The starting design was an 81-residue helical minibinder that laid its first and third helices against an addiction module antidote protein from Sphingomonas.

Target sequence: MAIPTTPFDAAKYLTDAESQLELLNEALDTKSAPVVVHAIRTIVRARGIAEPTTKLDIDPTALSEVVAEGPDPTIAATLAVLHGLGFELQARIKSKAT

Starting binder: MSEEEVEELLRLLGALADELFEARVDHDKRFSEEQLEKALRILRELADFWKENGGSPEFQVAIAVIKIAFNFALEKIEKQR

Predicted complex (target, then binder):
Amino acid sequence: MAIPTTPFDAAKYLTDAESQLELLNEALDTKSAPVVVHAIRTIVRARGIAEPTTKLDIDPTALSEVVAEGPDPTIAATLAVLHGLGFELQARIKSKAT
Amino acid sequence: MSEEEVEELLRLLGALADELFEARVDHDKRFSEEQLEKALRILRELADFWKENGGSPEFQVAIAVIKIAFNFALEKIEKQR
């Protein structure tokens, strides 16, 4: 495999909260838990790059669960991480396809 | 498209994202309309491939991030006009 040892790091390009929110919403629209979890991990990394001295107010156990390898953090851990990142979730009625 | 071709395309799109990121930091640097149109075509083709064939969560997130970075650069250029 001739691929560079430094993989593409999407977090490098999410420099503000608006771009991070846009990624979260695109991930949620896929309706795929693995995509949503990976997007949240990417946002956590992006916050560390953009604001290295800013302490996230996230329960360490919840953060560890979300960033661990595997597709299935609990909803409780996921919500705790999202709220610590400054995001809120709202439900909307699903749009009818034409 | 093979996994090797997808990974090579991600590296090329990553290099393009680096150029778009530099443009956001250096306000004096401008993208040509041709470069932006080419980048947009590549992103659309990759998104369509993904929709038809599926893809790993890592690939889906990478594509979404590149689209976001590209759209952000376009908005900045439009405001400068």

Binder helix 1 met the target around Lys12, Tyr13 and Thr15, while helix 3 covered a largely nonpolar surface that included target Phe8, Leu23, Val35 and His38. All structures and binding changes came from computational prediction, not from experiment. Each variant was built on the best design so far, called the template, and compared with it.

The first variant changed Asp18 to Arg, Val65 to His and Ile66 to Val, and was predicted to destabilize the complex. It had no reliable pose. Asp18 had formed a salt bridge with target Lys12, and Val65 had rested on target Ala10, Leu14 and Leu23, so charge reversal and a polar ring in a nonpolar patch were plausible costs.

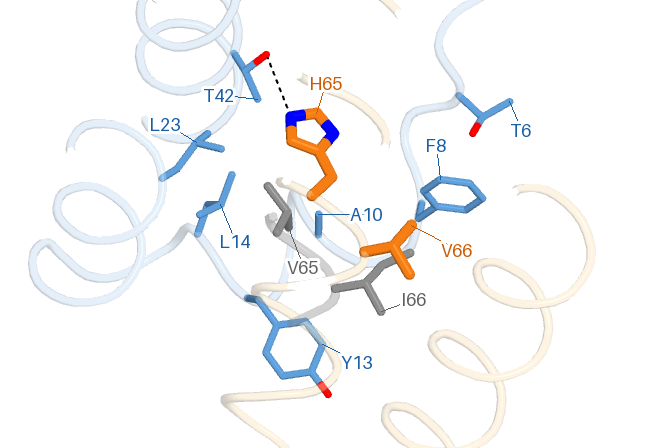
Val65 to His and Ile66 to Val near target Phe8, Leu14 and Leu23, with old side chains gray, new ones orange and target residues blue. Only one of the repeated predictions is pictured each time, with dashes for its possible hydrogen bonds; the text goes by what most predictions agree on, which may be fewer bonds.

With Asp18 to Leu, Val65 to Trp and Lys67 to Tyr, predicted affinity decreased. The binder's placement was uncertain, but leucine could not keep aspartate's polar bonds to target Lys12 and Tyr13, and tryptophan may have overfilled valine's site.

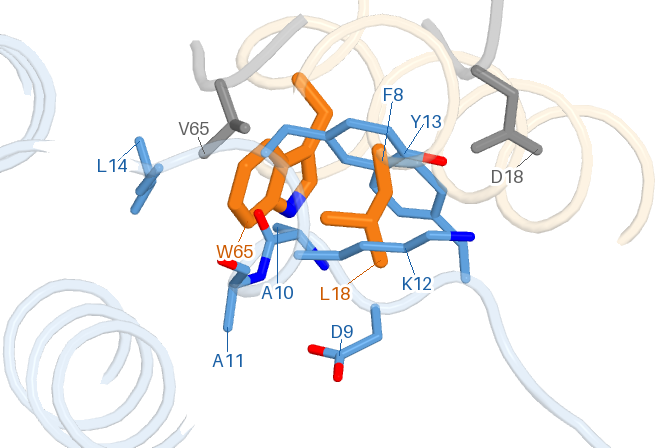
Val65 to Trp and Asp18 to Leu, overlaid on the template's pose near target Ala10, Lys12 and Tyr13.

Pro57 to Arg, Gln60 to Leu, Ala62 to Met and Lys67 to Val together scored below the template. The first three original residues had touched target Pro34, Val35 or Phe8. Larger side chains at 57 and 62 may have fitted poorly, though no dependable pose showed this.

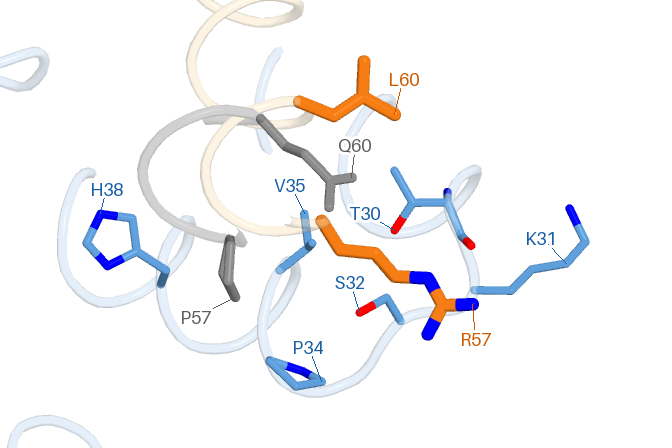
Pro57 to Arg and Gln60 to Leu, overlaid on the template's pose beside target Pro34, Val35 and His38.

Changing Phe21 to His, Pro57 to Lys and Ala64 to Gly weakened the modelled interaction. The old residues had lain against target Tyr13 and Thr15, Pro34 and Val35, and Glu26, respectively. With three sites altered and no clear pose, the cause stayed open.

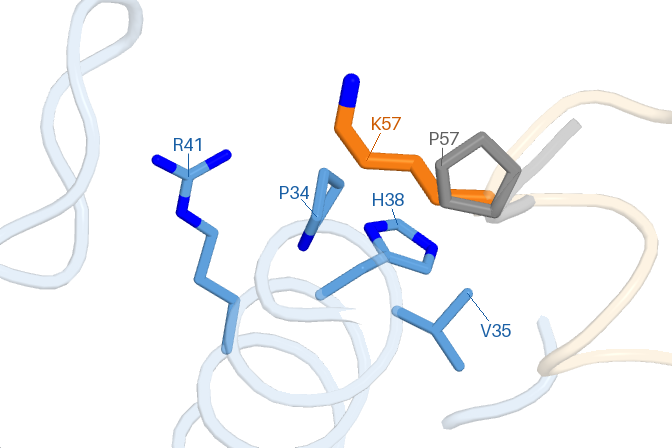
Pro57 to Lys near target Pro34, Val35, His38 and Arg41.

Phe21 to Gln, Glu58 to Ser and Ile68 to Met were jointly predicted to diminish binding. The variant could not be placed reliably. It may have lost the packing of Phe21 on target Tyr13, Glu58 on target His38, or Ile68 on target Ser19, Glu22 and Leu23.

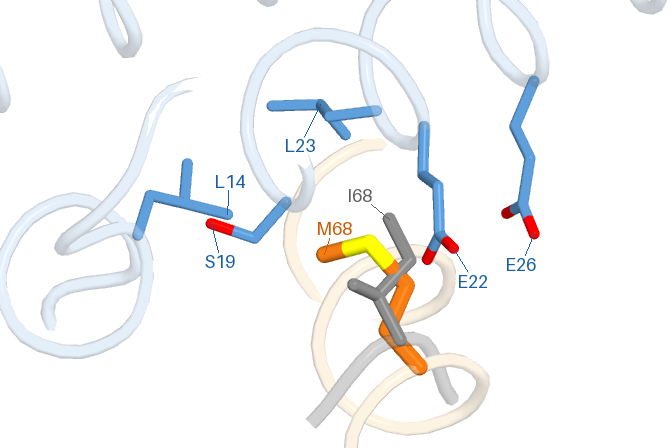
Ile68 to Met beside target Ser19, Glu22 and Leu23.

Glu7 to Asp left predicted affinity about the same. The mutation shortened a helix 1 side chain while keeping its charge, and neither version made lasting contact with the target.

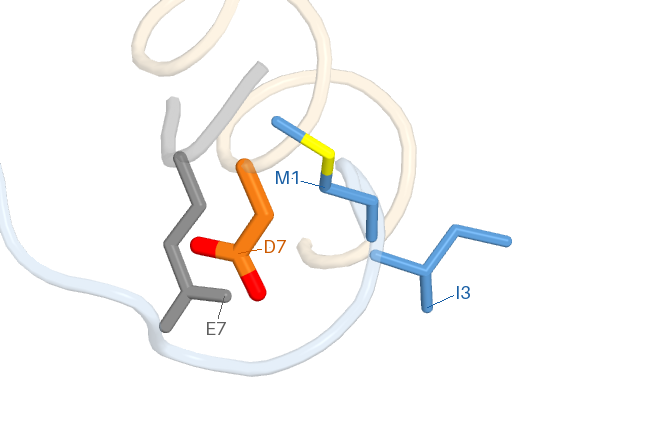
Glu7 to Asp, with target Met1 and Ile3.

A variant with Glu7 to Leu, Arg11 to His and Gly14 to Pro scored level with the template. Neither Leu7 nor His11 engaged the target steadily. Pro14 packed on target Phe8, which glycine had only grazed, but Asp18 lost its salt bridge to target Lys12, perhaps offsetting that contact.

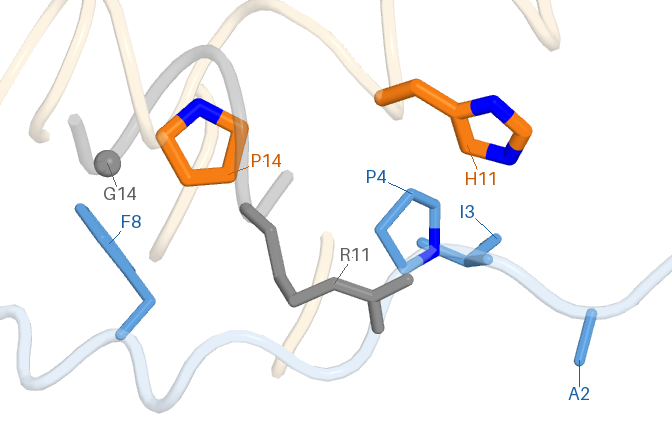
Gly14 to Pro and Arg11 to His near target Pro4 and Phe8.

After Glu58 to Asp, Ile68 to Val and Phe72 to Gln, the modelled interaction was essentially unchanged. Asp58 hydrogen-bonded to target His38 and Gln72 brushed target Ser19, while binder positions 61 and 68 both left target Leu23. Gains and losses may have balanced, and the starting design remained the template.

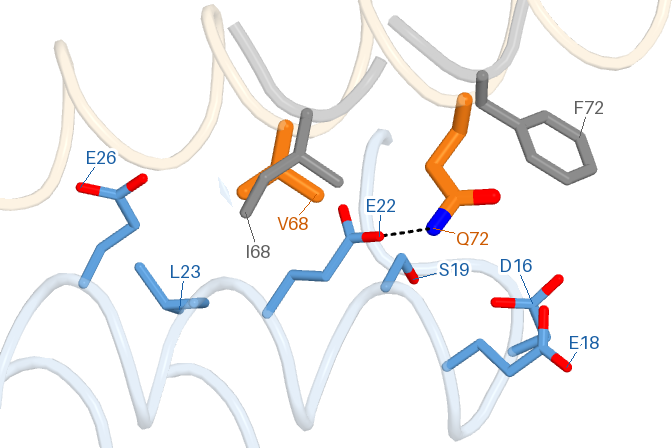
Ile68 to Val and Phe72 to Gln beside target Ser19, Glu22 and Leu23.

Ala69 to Phe was predicted to stabilize the complex. Alanine had made no steady contact from this helix 3 position, whereas phenylalanine reached target Tyr13. Packing between the two aromatic residues probably explained the gain, and this variant became the template.

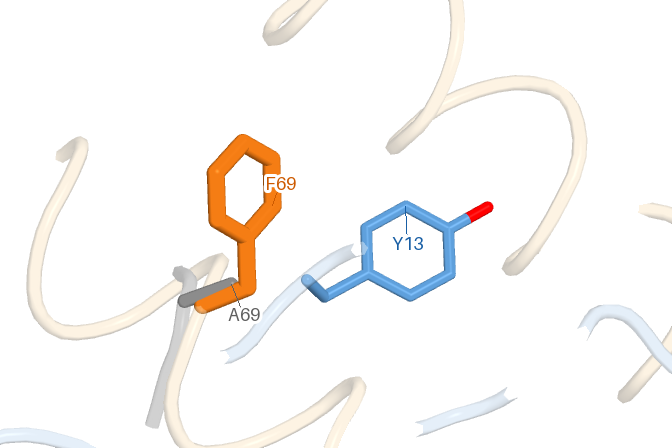
Ala69 to Phe beside target Tyr13.

Pro57 to Asn, on its own, decreased predicted affinity. Proline had packed on target Pro34, Val35 and His38, and without it the pose became uncertain. Its rigid, nonpolar ring apparently suited that patch better in this template.

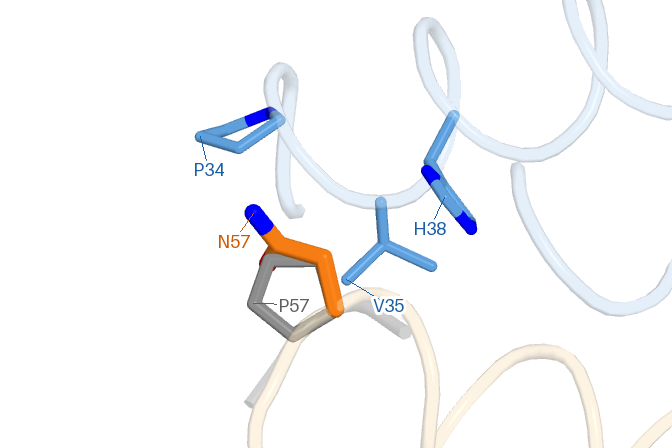
Pro57 to Asn near target Pro34, Val35 and His38.

Ala15 to Trp, Glu22 to Asp and Gln60 to Val made little difference to predicted binding and were not kept. Trp15 reached target Pro4 with no evident benefit, Val60 preserved the contact with target Val35, and binder residue 22 stayed off the interface.

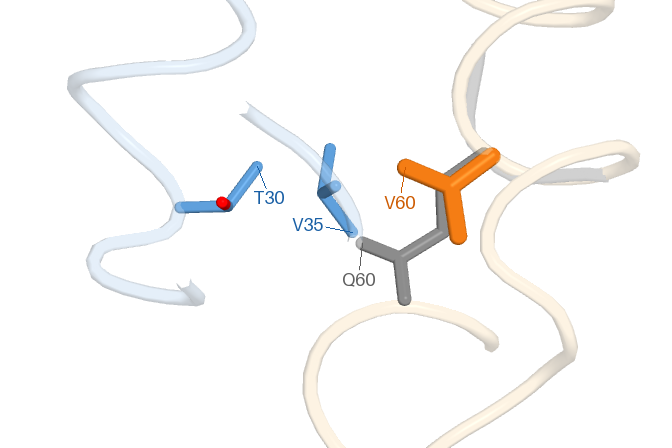
Gln60 to Val beside target Thr30 and Val35.

The combination of Phe21 to His, Arg24 to Tyr, Val25 to Met and Ile68 to Val was predicted to boost binding. Where Phe21 had rested on target Thr15, His21 packed on target Tyr13 and hydrogen-bonded to its backbone. Tyr24 added packing and a hydrogen bond to target Asp16, which arginine had not engaged. Met25 only skimmed target Thr15, and Val68 still met target Glu22 and Leu23. Rings bearing hydrogen-bond donors seemed to suit the acceptors in and beside this target loop, although no mutation was isolated and His21 had appeared in a lower-scoring variant. All four were carried forward.

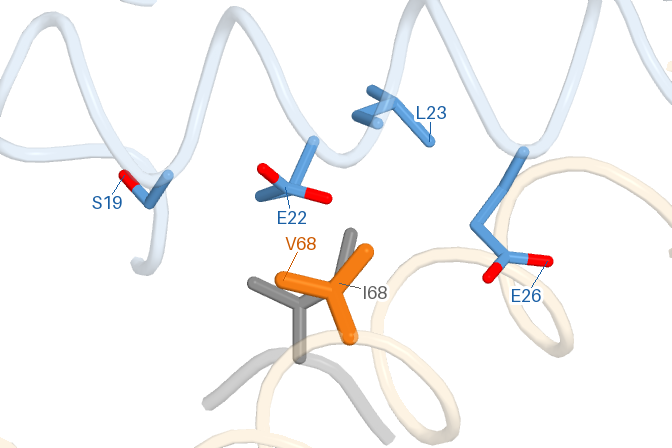
Ile68 to Val near target Ser19, Glu22, Leu23 and Glu26.

With Glu3 to Leu, Asp18 to Asn, Asn53 to Tyr and Val61 to Ala, the modelled interaction got far weaker. No trustworthy pose emerged. Glu3 and Asn53 had scarcely engaged the target, so likelier causes were the lost charge at 18 and the trimming of Val61, which had sat among target Leu23, His38 and Ala39.

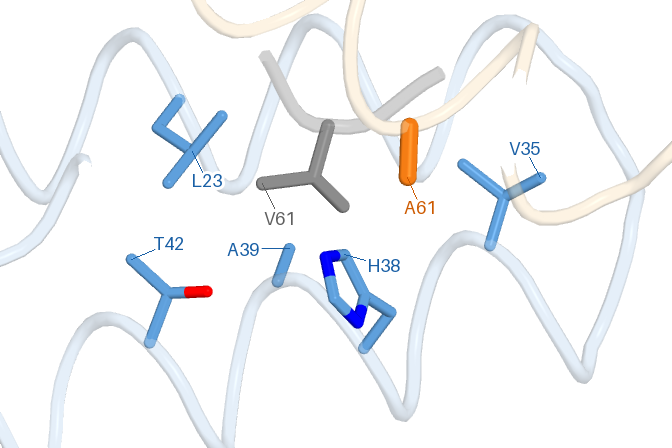
Val61 to Ala among target Leu23, His38, Ala39 and Thr42.

Leu13 to Glu, Ala17 to Asp, Pro57 to Tyr and Glu58 to Asn scored far below the template. Binder Leu13 and Ala17 had packed on target Phe8 and Tyr13, respectively, and burying acids against these rings would probably be costly. Positions 57 and 58 had both met target His38, however, and the uncertain pose left the effects inseparable.

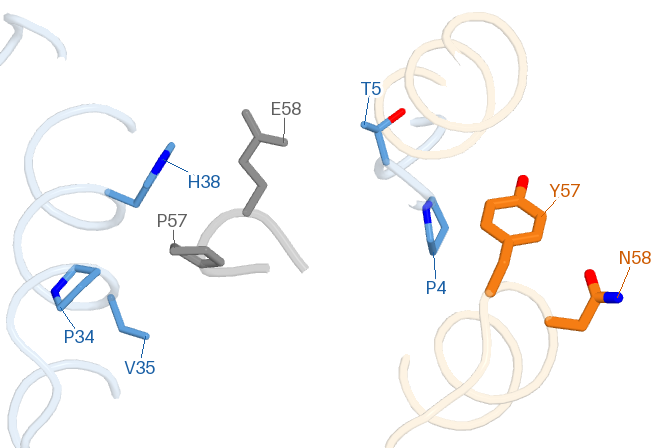
Pro57 to Tyr and Glu58 to Asn, overlaid on the template's pose near target Pro34, Val35 and His38.

When Pro57 to Asn came with Gln60 to Ala and Ala64 to Leu, predicted affinity increased. Ala64 had hardly touched the target, but Leu64 packed on target Glu26, Ala27 and Thr30, and binder Asn71 gained a hydrogen bond to that glutamate. Asn57 lay against target Pro34 and His38, while Ala60 barely reached target Val35. Since Asn57 alone had scored lower in an earlier template, leucine's added reach was the likeliest source of the gain. This variant became the template.

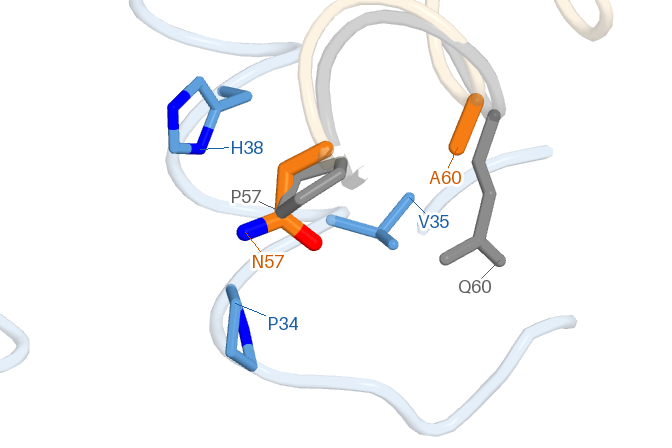
Pro57 to Asn and Gln60 to Ala beside target Pro34, Val35 and His38.

Val6 to Glu had no appreciable effect on predicted binding. Neither side chain held a steady target contact, and the template stayed as it was.

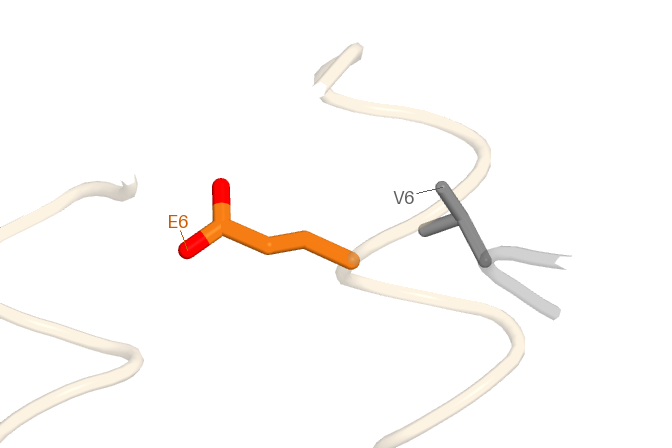
Val6 to Glu, with the template overlaid on the variant's pose and no target residue close enough to draw.

Val6 to Glu, combined with Ala17 to Gly and Ala23 to Val, was predicted to stabilize the complex. Binder positions 6 and 23 stayed off the interface, and Gly17 gave up alanine's packing on target Phe8 and Tyr13. However, Asp18 regained its salt bridge to target Lys12 and traded packing on target Tyr13 for a backbone hydrogen bond, while Val65 also reached that tyrosine. Removing the methyl group may have let helix 1 settle closer, though Gly17 was never tested alone. All three mutations were kept.

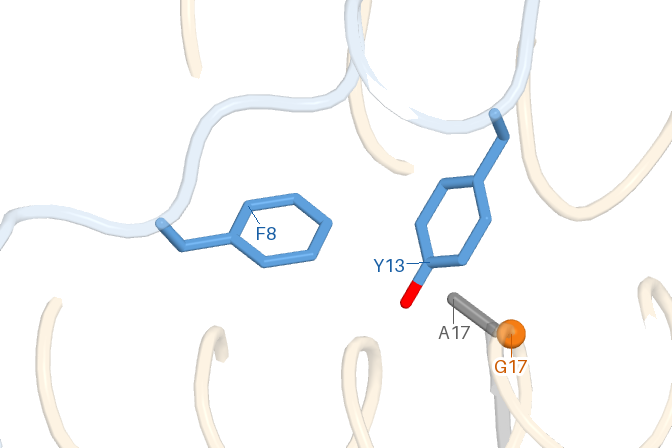
Ala17 to Gly near target Phe8 and Tyr13.

That last variant was the best overall, scoring far above the starting design with a confidently predicted interface.

Final binder: MSEEEEEELLRLLGALGDELHEVYMDHDKRFSEEQLEKALRILRELADFWKENGGSNEFAVAILVIKVFFNFALEKIEKQR

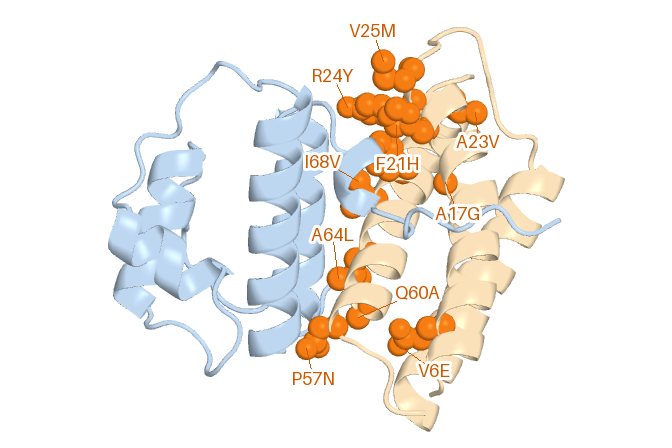
The whole final complex, with the target pale blue, the binder pale orange and side chains that differ from the start as orange spheres.

Overall, the predictions favored a binder that surrounded target Tyr13 from both helices. On helix 1, this meant a small residue at 17, an acid at 18 for target Lys12 and Tyr13, and hydrogen-bonding rings at 21 and 24 for the target's Tyr13 backbone and Asp16. On helix 3, it meant compact nonpolar valines at 61 and 65 against target Leu23, a leucine at 64 reaching target Ala27 and Thr30, and an aromatic ring at 69 against target Tyr13. Binder Lys67 and Asn71 supplied polar partners for target Glu26.

The changes to avoid, mostly inferred from combined mutations, were removing the charge at 18, shrinking Val61, putting large rings at 65 and placing acids at binder positions 13 and 17. Replacing Pro57 was favored only when asparagine arrived together with Ala60 and Leu64.